# Mutating a nanobody against a Microbacteriaceae N-acetyltransferase

The target, an N-acetyltransferase from Microbacteriaceae: MASYTSESAAKLDGFFIEHRAAEHRFVLLHDQASAATEPAARSDEAAPSREEIGHARYHLIGDDAIDFNGTFVSPPYRGTGLSELLAHHIVTHEVTQGRRMQASCWYIEEYLARHPELTSDRA

The starting binder, a 119-residue nanobody: EVQLLESGGGLVQPGGSLRLSCAASGRTFSIIVMAWFRQAPGKERELVSEIYNDGTTYYADSVKGRFTISRDNSKNTLYLQMNSLKPEDTAVYYCNAVLRDGYWSYEYWGQGTLVTVSS

Predicted structure:
């Protein structure tokens, strides 16, 4: 089973994180058609190239706080490091700048507890 | 294992009002937050409002002061009161619920109800 310790490594296997700012979430995507080296495939059978396999949701509280209120990663992709990459991505993202972080979801709460350096010097 | 059914959409003139409802059934005990999202044609889906179990709410800036989210736990029903409607509010409105099951949260969506604001 593959194990990822960086987004760069995960990206080589087609794993991406996108910020859906209007939805207040980050989505973890898997481009299973990464071998789509057939550029002339203008067929009517367009296969989706990216599958959403997880997300992390947030809630902005006024101007000074942010709550992480929902985290999900599809079971086949758990235990690969991808969930931790998603958590790291959202808690270090610019959307958190100048905001005290809190977590209603257990995954992010435990992630932050294991990484106290991410909460102490950010404001 | 949660089903969400929206109702209350329709055609309304600018300045008018609508009340959307979302009936939840199934494992409603596990719901920790419910929300309304909307998607206008050709636009990305956006969060309109959400309400936590404890009654804490959020509103997008574009709807603050005009929309009110509420929840009737005895009926397992989410509401969105939409006042002072504008053509920019035209969209399909989706009910959304988040369930906690251990460390993970699971998300469910309704099929949507169309709101059209047109003179």
């Amino acid at each position: 089973m593959a194990s990822y310790t960086s987004e760069s490594a995960a990206k080589l296997d087609g794993f991406f994180i996108e910020h859906r700012a209007a939805e207040h979430r980050f989505v973890l995507l898997h481009d299973q058609a990464s071998a789509a080296t057939e550029p002339a495939a203008r067929s009517d059978e367009a296969a989706p190239s990216r599958e959403e396999i997880g997300h992390a949701r947030y809630h902005l509280i006024g101007d000074d706080a942010i709550d992480f209120n929902g985290t999900f990663v599809s079971p086949p992709y758990r235990g690969t490091g991808l969930s931790e990459l998603l958590a790291h991505h959202i808690v270090t993202h610019e959307v958190t700048q100048g905001r005290r972080m809190q977590a209603s979801c257990w995954y992010i709460e435990e992630y932050l507890a294991r990484h106290p350096e991410l909460t102490s010097d950010r404001a | 294992e949660v089903q969400l059914l929206e109702s209350g959409g329709g055609l309304v003139q600018p300045g008018g009002s609508l009340r959307l409802s979302c009936a939840a059934s199934g494992r409603t005990f596990s719901i920790i937050v419910m929300a309304w999202f909307r998607q206008a044609p050709g636009k990305e889906r956006e969060l309109v409002s959400e309400i936590y179990n404890d009654g804490t709410t959020y509103y997008a800036d574009s709807v603050k002061g005009r929309f009110t989210i509420s929840r009737d736990n005895s009926k397992n029903t989410l509401y969105l009161q939409m006042n002072s409607l504008k053509p920019e509010d035209t969209a399909v409105y989706y009910c959304n619920a988040v369930l906690r099951d251990g460390y993970w949260s699971y998300e469910y969506w309704g099929q949507g109800t169309l709101v059209t604001v047109s003179s």

The site spread across the target's β-strands, with R57, H59, D67 and N69 in the middle, facing the binder's CDR2 and the base of CDR3. On one side, the nanobody framework lay against target A22, E23 and H24. On the other, CDR3 paired its backbone with target T71 and reached the helix carrying target W106 and Y107.

Numbering is sequential along each chain and follows no antibody scheme, and all mutations are in the binder. The structures and binding effects are computed predictions that only experiments could confirm.

## CDR1 and the central strands

The first variant, I32Q, replaced a CDR1 isoleucine that only grazed target N69. It ranked worse than the starting design. The glutamine found no lasting partner, and so marginal a contact does little to explain the loss.

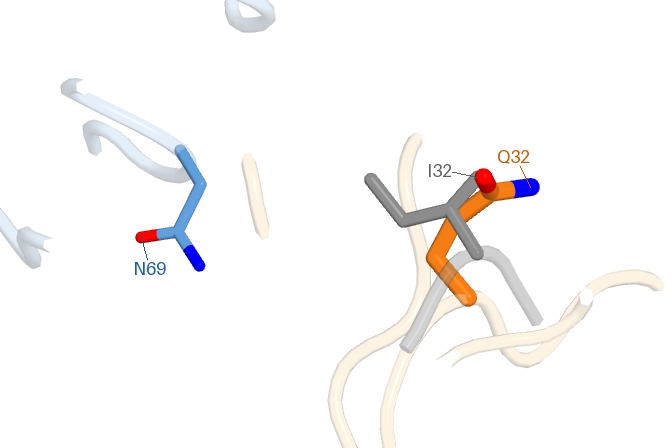
I32Q near target N69, with the old side chain gray, the new one orange and the target blue, as in all the close-ups. Each close-up shows one of several predicted models, with close polar atoms joined by dashes; the text goes by what most predictions agree on, which may be fewer bonds.

Next door, V33Y replaced a valine that had no stable contact with the target. This ranked better and was carried forward. The tyrosine lay against target R57 and N69 and hydrogen-bonded to both, including the N69 backbone. Its length probably let it bridge a gap that valine could not, bringing a hydroxyl to a polar surface.

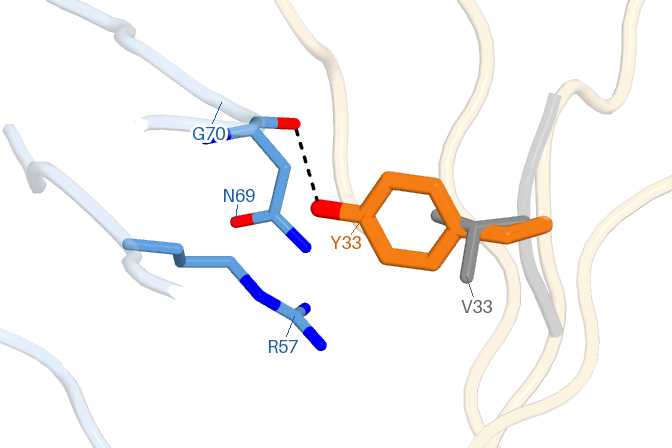
V33Y with target R57, N69 and G70.

Y58E+E107R changed a tyrosine that touched target H24 and H59, and a glutamate that formed salt bridges with target R25 and R57. The pair ranked far worse, and the binder could not be placed reliably. An arginine facing those target arginines is a likely cause, although losing the tyrosine ring may also have mattered.

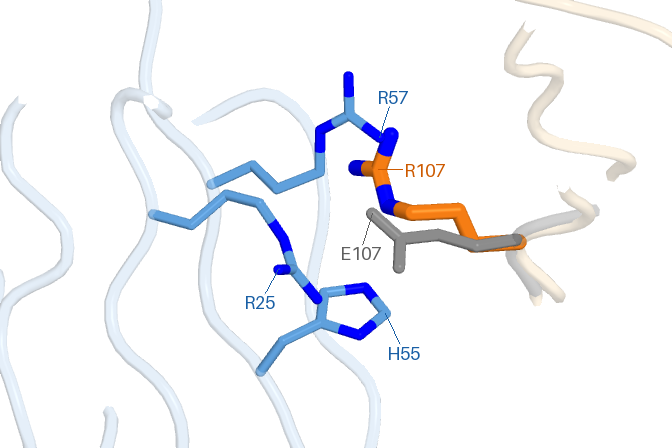
E107R laid onto the earlier design's pose, with target R25, H55 and R57.

F29S removed a CDR1 phenylalanine that made no persistent target contact. The mutation was expected to hurt. Serine made none either, so the interface offers no explanation; the ring may have supported the loop's own shape.

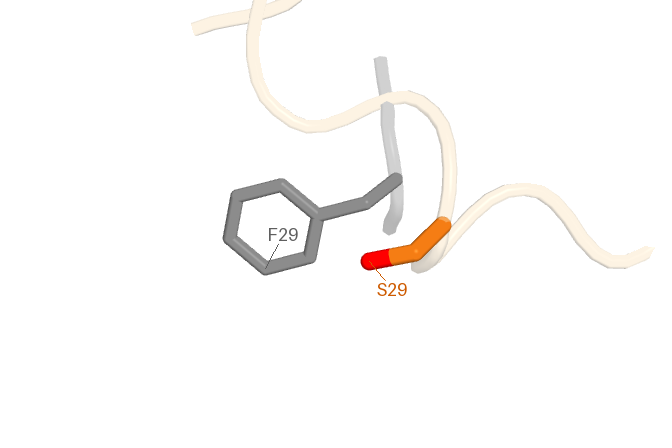
F29S, with no target residue close enough to draw.

## CDR3 along target G70 to F72, and its partners in the other loops

Y106W enlarged a tyrosine that rested on target F72 and hydrogen-bonded to target R78. It ranked worse than the best design so far. Tryptophan kept the F72 contact but lost the hydrogen bond, and binder W104 lost touch with target S83, suggesting that the larger ring disturbed its neighbourhood.

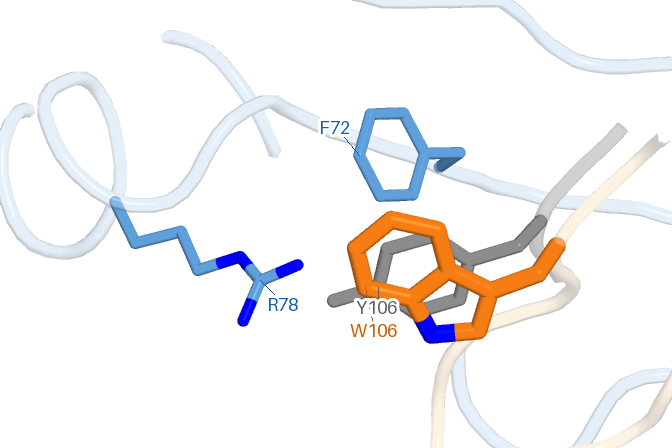
Y106W with target F72 and R78.

T56S+W104Y+Y106D changed that same tyrosine, a threonine with no regular target contact, and a tryptophan nestled among target T71, F72, V73, R78, S83 and Y107. The ranking was essentially unchanged, and the variant was not kept. Binder Y104 occupied the same pocket and added a hydrogen bond to target S83, while binder D106 only brushed target F72. Gains and losses may have cancelled.

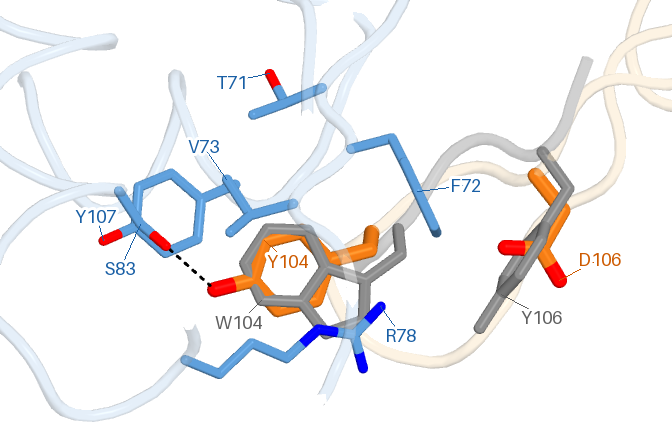
W104Y and Y106D with target T71, F72, V73, R78, S83 and Y107.

Y33I+Y106H replaced the tyrosine on target R57 and N69 along with the one on target F72 and R78. Together they were expected to hurt. Isoleucine still touched target N69 and histidine still touched target F72, but the hydrogen bonds of both tyrosines were gone. Either loss could have been responsible.

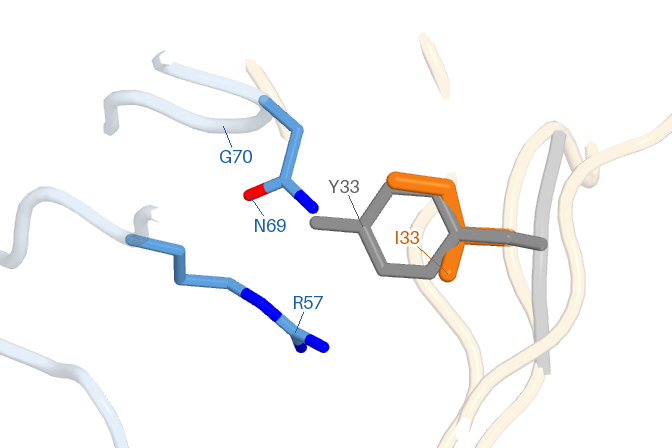
Y33I with target R57, N69 and G70.

S105L altered the serine that sat against target G70 and paired its backbone with target T71. This ranked far worse, with no dependable binding mode predicted. Paired backbones lie close together, and there was probably too little room for leucine.

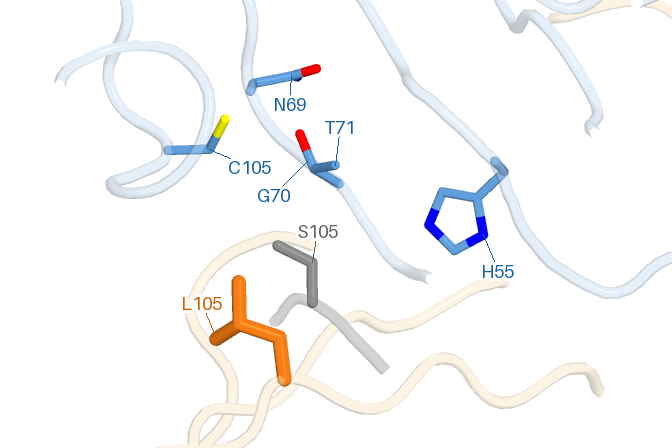
S105L laid onto the earlier design's pose, with target H55, N69, G70, T71 and C105.

Y52K+W104Y+S105T changed that serine, the pocket tryptophan, and a CDR2 tyrosine that hydrogen-bonded to target H59 and N69. It ranked better and became the best design so far. Binder K52 formed a salt bridge with target D67, and binder Y104 hydrogen-bonded to target S83. The threonine preserved the backbone pairing and also reached target C105, plausibly through its extra methyl group. Meanwhile, binder Y33 exchanged target R57 for target H59 and D67. Each change made chemical sense, but none can be credited alone.

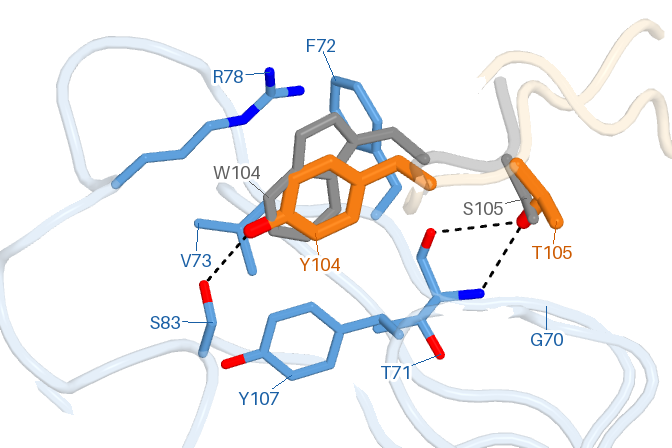
W104Y and S105T with target G70, T71, F72, V73, R78, S83 and Y107.

## The CDR3 tip and the pocket beside the helix

R100Y replaced an arginine that lay against target W106 and hydrogen-bonded to the backbone of target S104. The variant ranked far worse and gave no convincing complex. Tyrosine presumably could not reproduce the way a long, flexible arginine both covers a ring and donates a hydrogen bond to a backbone carbonyl.

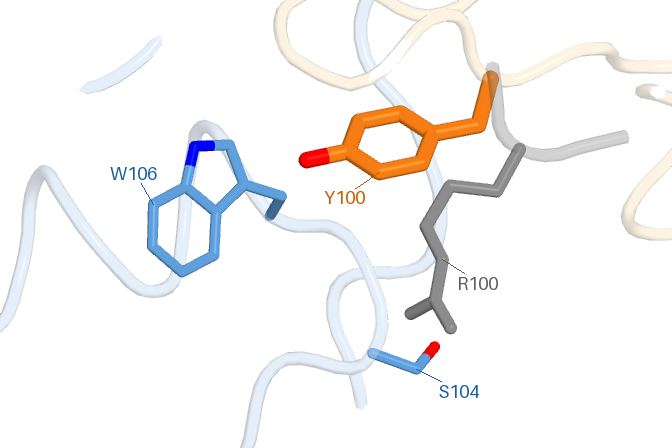
R100Y with target S104 and W106.

T57Q+G102L+T105E altered two residues in glancing contact with target H59 and W106, respectively, plus the threonine paired with target T71. The combination was expected to hurt badly. Glutamate gained a salt bridge to target R57, but the binder shifted and its E50 lost the bridge to that same arginine. Neither the glutamine nor the leucine held a contact. Crowding at binder position 105 would fit the S105L result, although it was not isolated here.

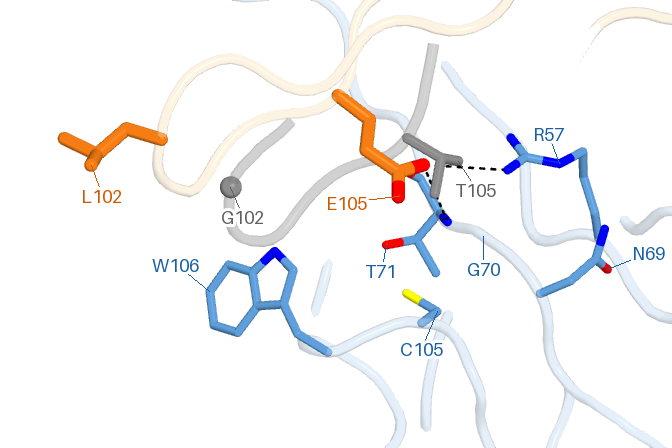
T105E and G102L with target R57, N69, G70, T71, C105 and W106.

Y33R+E50Y+Y104D changed the tyrosine on target H59, D67 and N69, the glutamate bridging to target R57, and the pocket tyrosine. It ranked far worse, leaving the binder's position uncertain. Likely costs included a lost salt bridge, a positive charge near target R57, and a small charged group where a ring had filled the pocket.

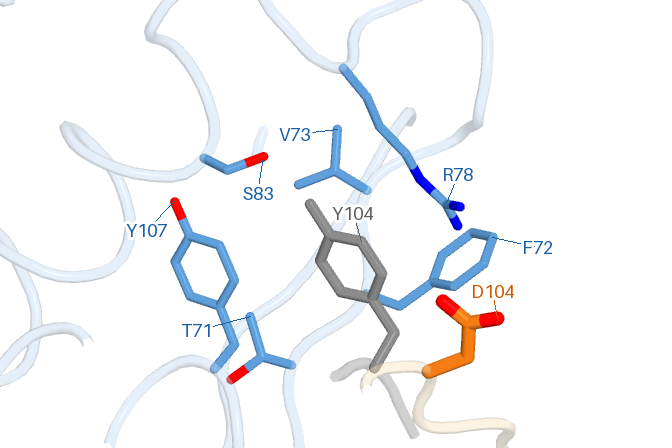
Y104D laid onto the earlier design's pose, with target T71, F72, V73, R78, S83 and Y107.

Y58L+G102P+Y106N replaced a tyrosine on target H24 and L60, the glycine skimming target W106, and the tyrosine on target F72. This too ranked far worse, and no trustworthy arrangement emerged. Proline may have distorted the CDR3 turn, and leucine could not keep the hydrogen bond to target H24, but the effects cannot be separated.

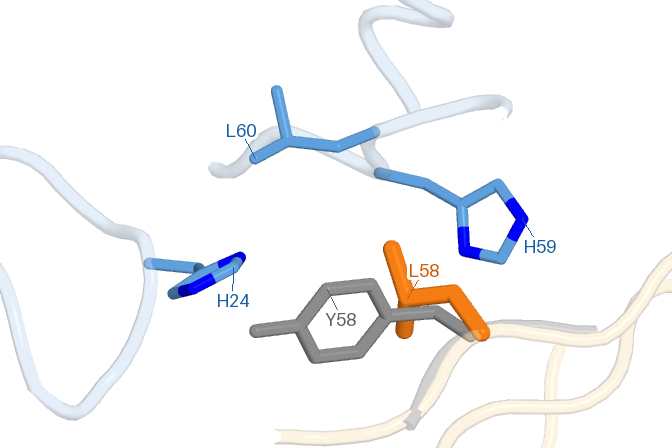
Y58L laid onto the earlier design's pose, with target H24, H59 and L60.

G102I+Y104R changed the same glycine and the pocket tyrosine bonded to target S83. The pair was expected to hurt severely, and the model could not settle on a complex. Arginine would bring positive charge close to target R78, while a branched isoleucine might resist a turn that glycine adopts easily.

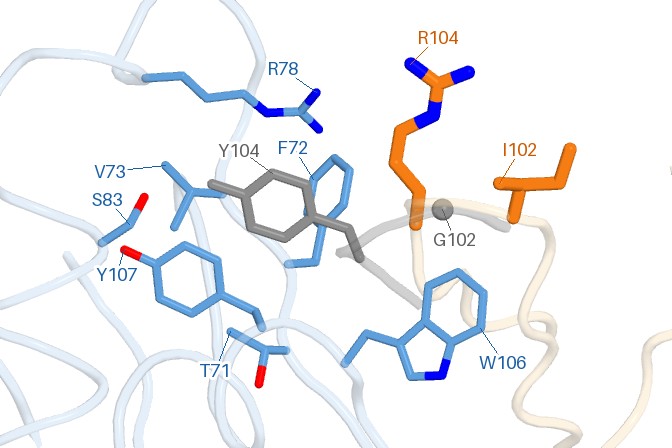
Y104R and G102I laid onto the earlier design's pose, with target T71, F72, V73, R78, S83, W106 and Y107.

## Around target H59 and the neighbouring strand

T56S+Y106D revisited a threonine that now touched target I61 and the tyrosine resting on target F72. The variant ranked better, and both mutations were kept. Serine hydrogen-bonded to target H59, aspartate made only slight contact with target F72, and binder Y104 settled against target S83. A ring at binder position 106 was evidently dispensable. These mutations had brought no net gain when introduced with W104Y, so their value may depend on the surrounding residues.

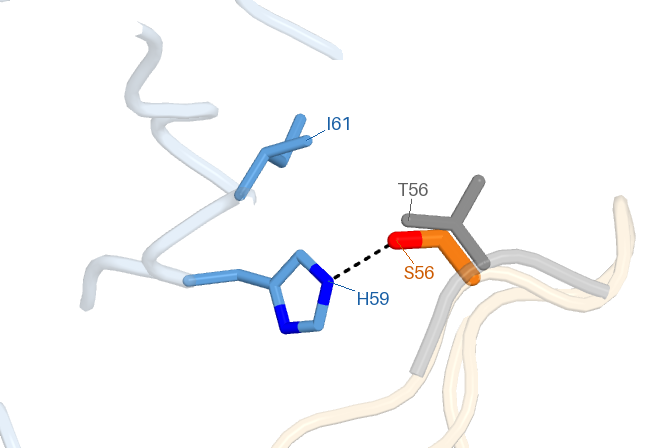
T56S with target H59 and I61.

Y33Q+N96D replaced the tyrosine spanning target H59, D67 and N69, and an asparagine hydrogen-bonded to target R57. It ranked worse. Aspartate made a salt bridge with that arginine, but glutamine reached only target N69, and binder S56 and R100 lost hydrogen bonds to the target. The new charge pair apparently did not make up for these losses.

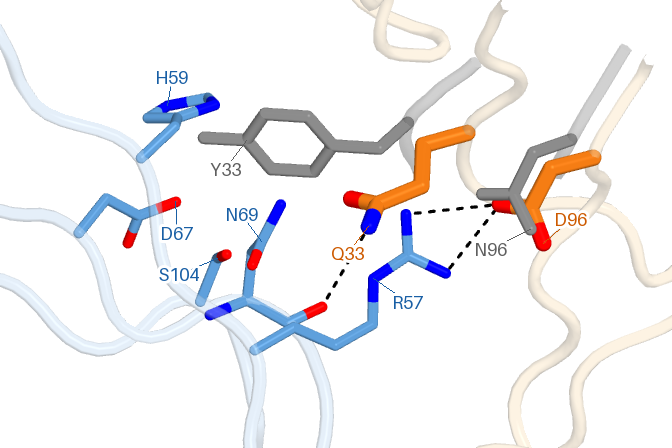
Y33Q and N96D with target R57, H59, D67, N69 and S104.

Y33A changed only that tyrosine, with its ring on target H59 and N69 and its hydrogen bond to target D67. The result ranked far worse. Alanine scarcely reached target N69, and binder S56 again lost its bond to target H59. The tyrosine therefore seemed both to fill the centre of the interface and to help position CDR2.

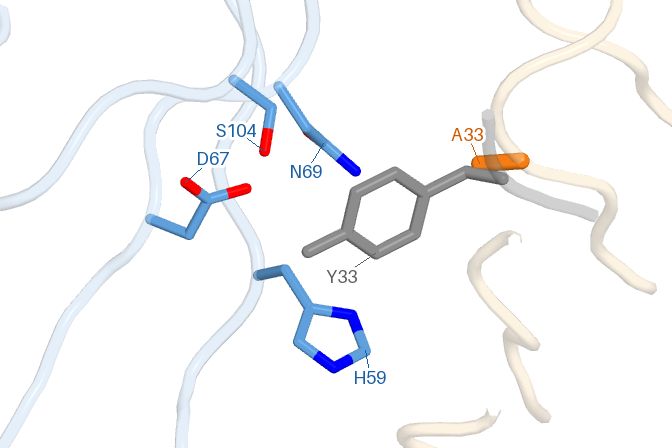
Y33A with target H59, D67, N69 and S104.

Y104W+T105H changed the tyrosine bonded to target S83 and the threonine lying against target G70 and C105. It ranked far worse than the best design so far. The pocket stayed filled and the backbone pairing survived, but the hydroxyl bonds to target S83 and the target T71 backbone disappeared, and binder Y33 lost target H59 and D67. Since earlier designs had accommodated tryptophan, the bulky histidine is the stronger suspect, though it was not tested alone.

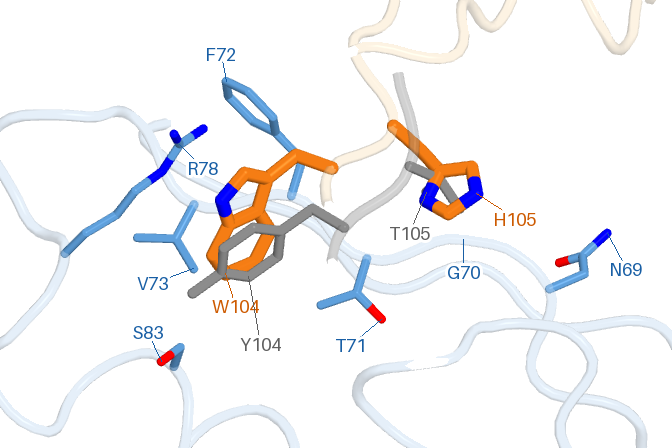
Y104W and T105H with target N69, G70, T71, F72, V73, R78 and S83.

## The whole interface

The best design overall carried V33Y+Y52K+T56S+W104Y+S105T+Y106D. It ranked far better than the starting nanobody, and its interface was predicted with confidence.

Its sequence: EVQLLESGGGLVQPGGSLRLSCAASGRTFSIIYMAWFRQAPGKERELVSEIKNDGSTYYADSVKGRFTISRDNSKNTLYLQMNSLKPEDTAVYYCNAVLRDGYYTDEYWGQGTLVTVSS

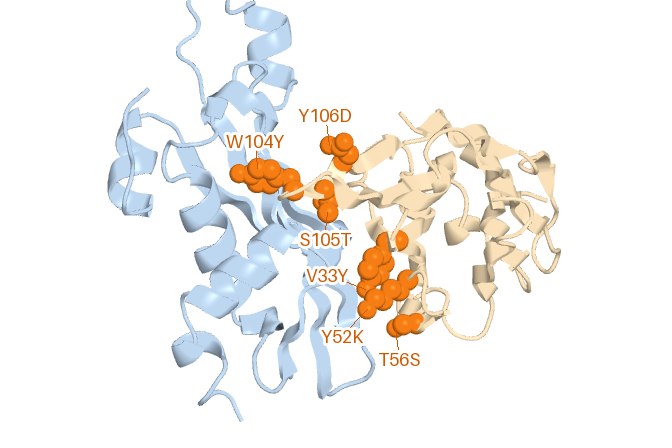
The final complex, with the target pale blue, the binder pale orange and the side chains that differ from the start as orange spheres.

At the centre of the site, the predictions favor tyrosine at binder position 33, long enough to cover target H59 and N69 and polar enough to bond to target D67. This was the only improvement traced to a single mutation. Around it, they favor complementary charges: binder E50 and E107 against target R57, with E107 also reaching target R25, and binder K52 against target D67. Binder S56 and Y58 supply hydroxyls to target H59 and H24. The evidence for these surrounding positions came from combined mutations, and the framework contacts with target A22 to H24 were never varied.

In CDR3, the predictions favor arginine at 100, an aromatic ring at 104, with tyrosine able to bond to target S83, and a small hydroxyl-bearing residue, serine or threonine, at 105. Binder position 106 can do without a ring, though tryptophan there ranked worse. The changes to avoid are large side chains at 105 and the loss of binder Y33 or R100. Less certainly, the predictions also argue against charge at 104, charge reversal at 107 and replacing binder G102. Binder F29 and I32 are also worth keeping, since mutating either was expected to hurt despite little or no contact with the target.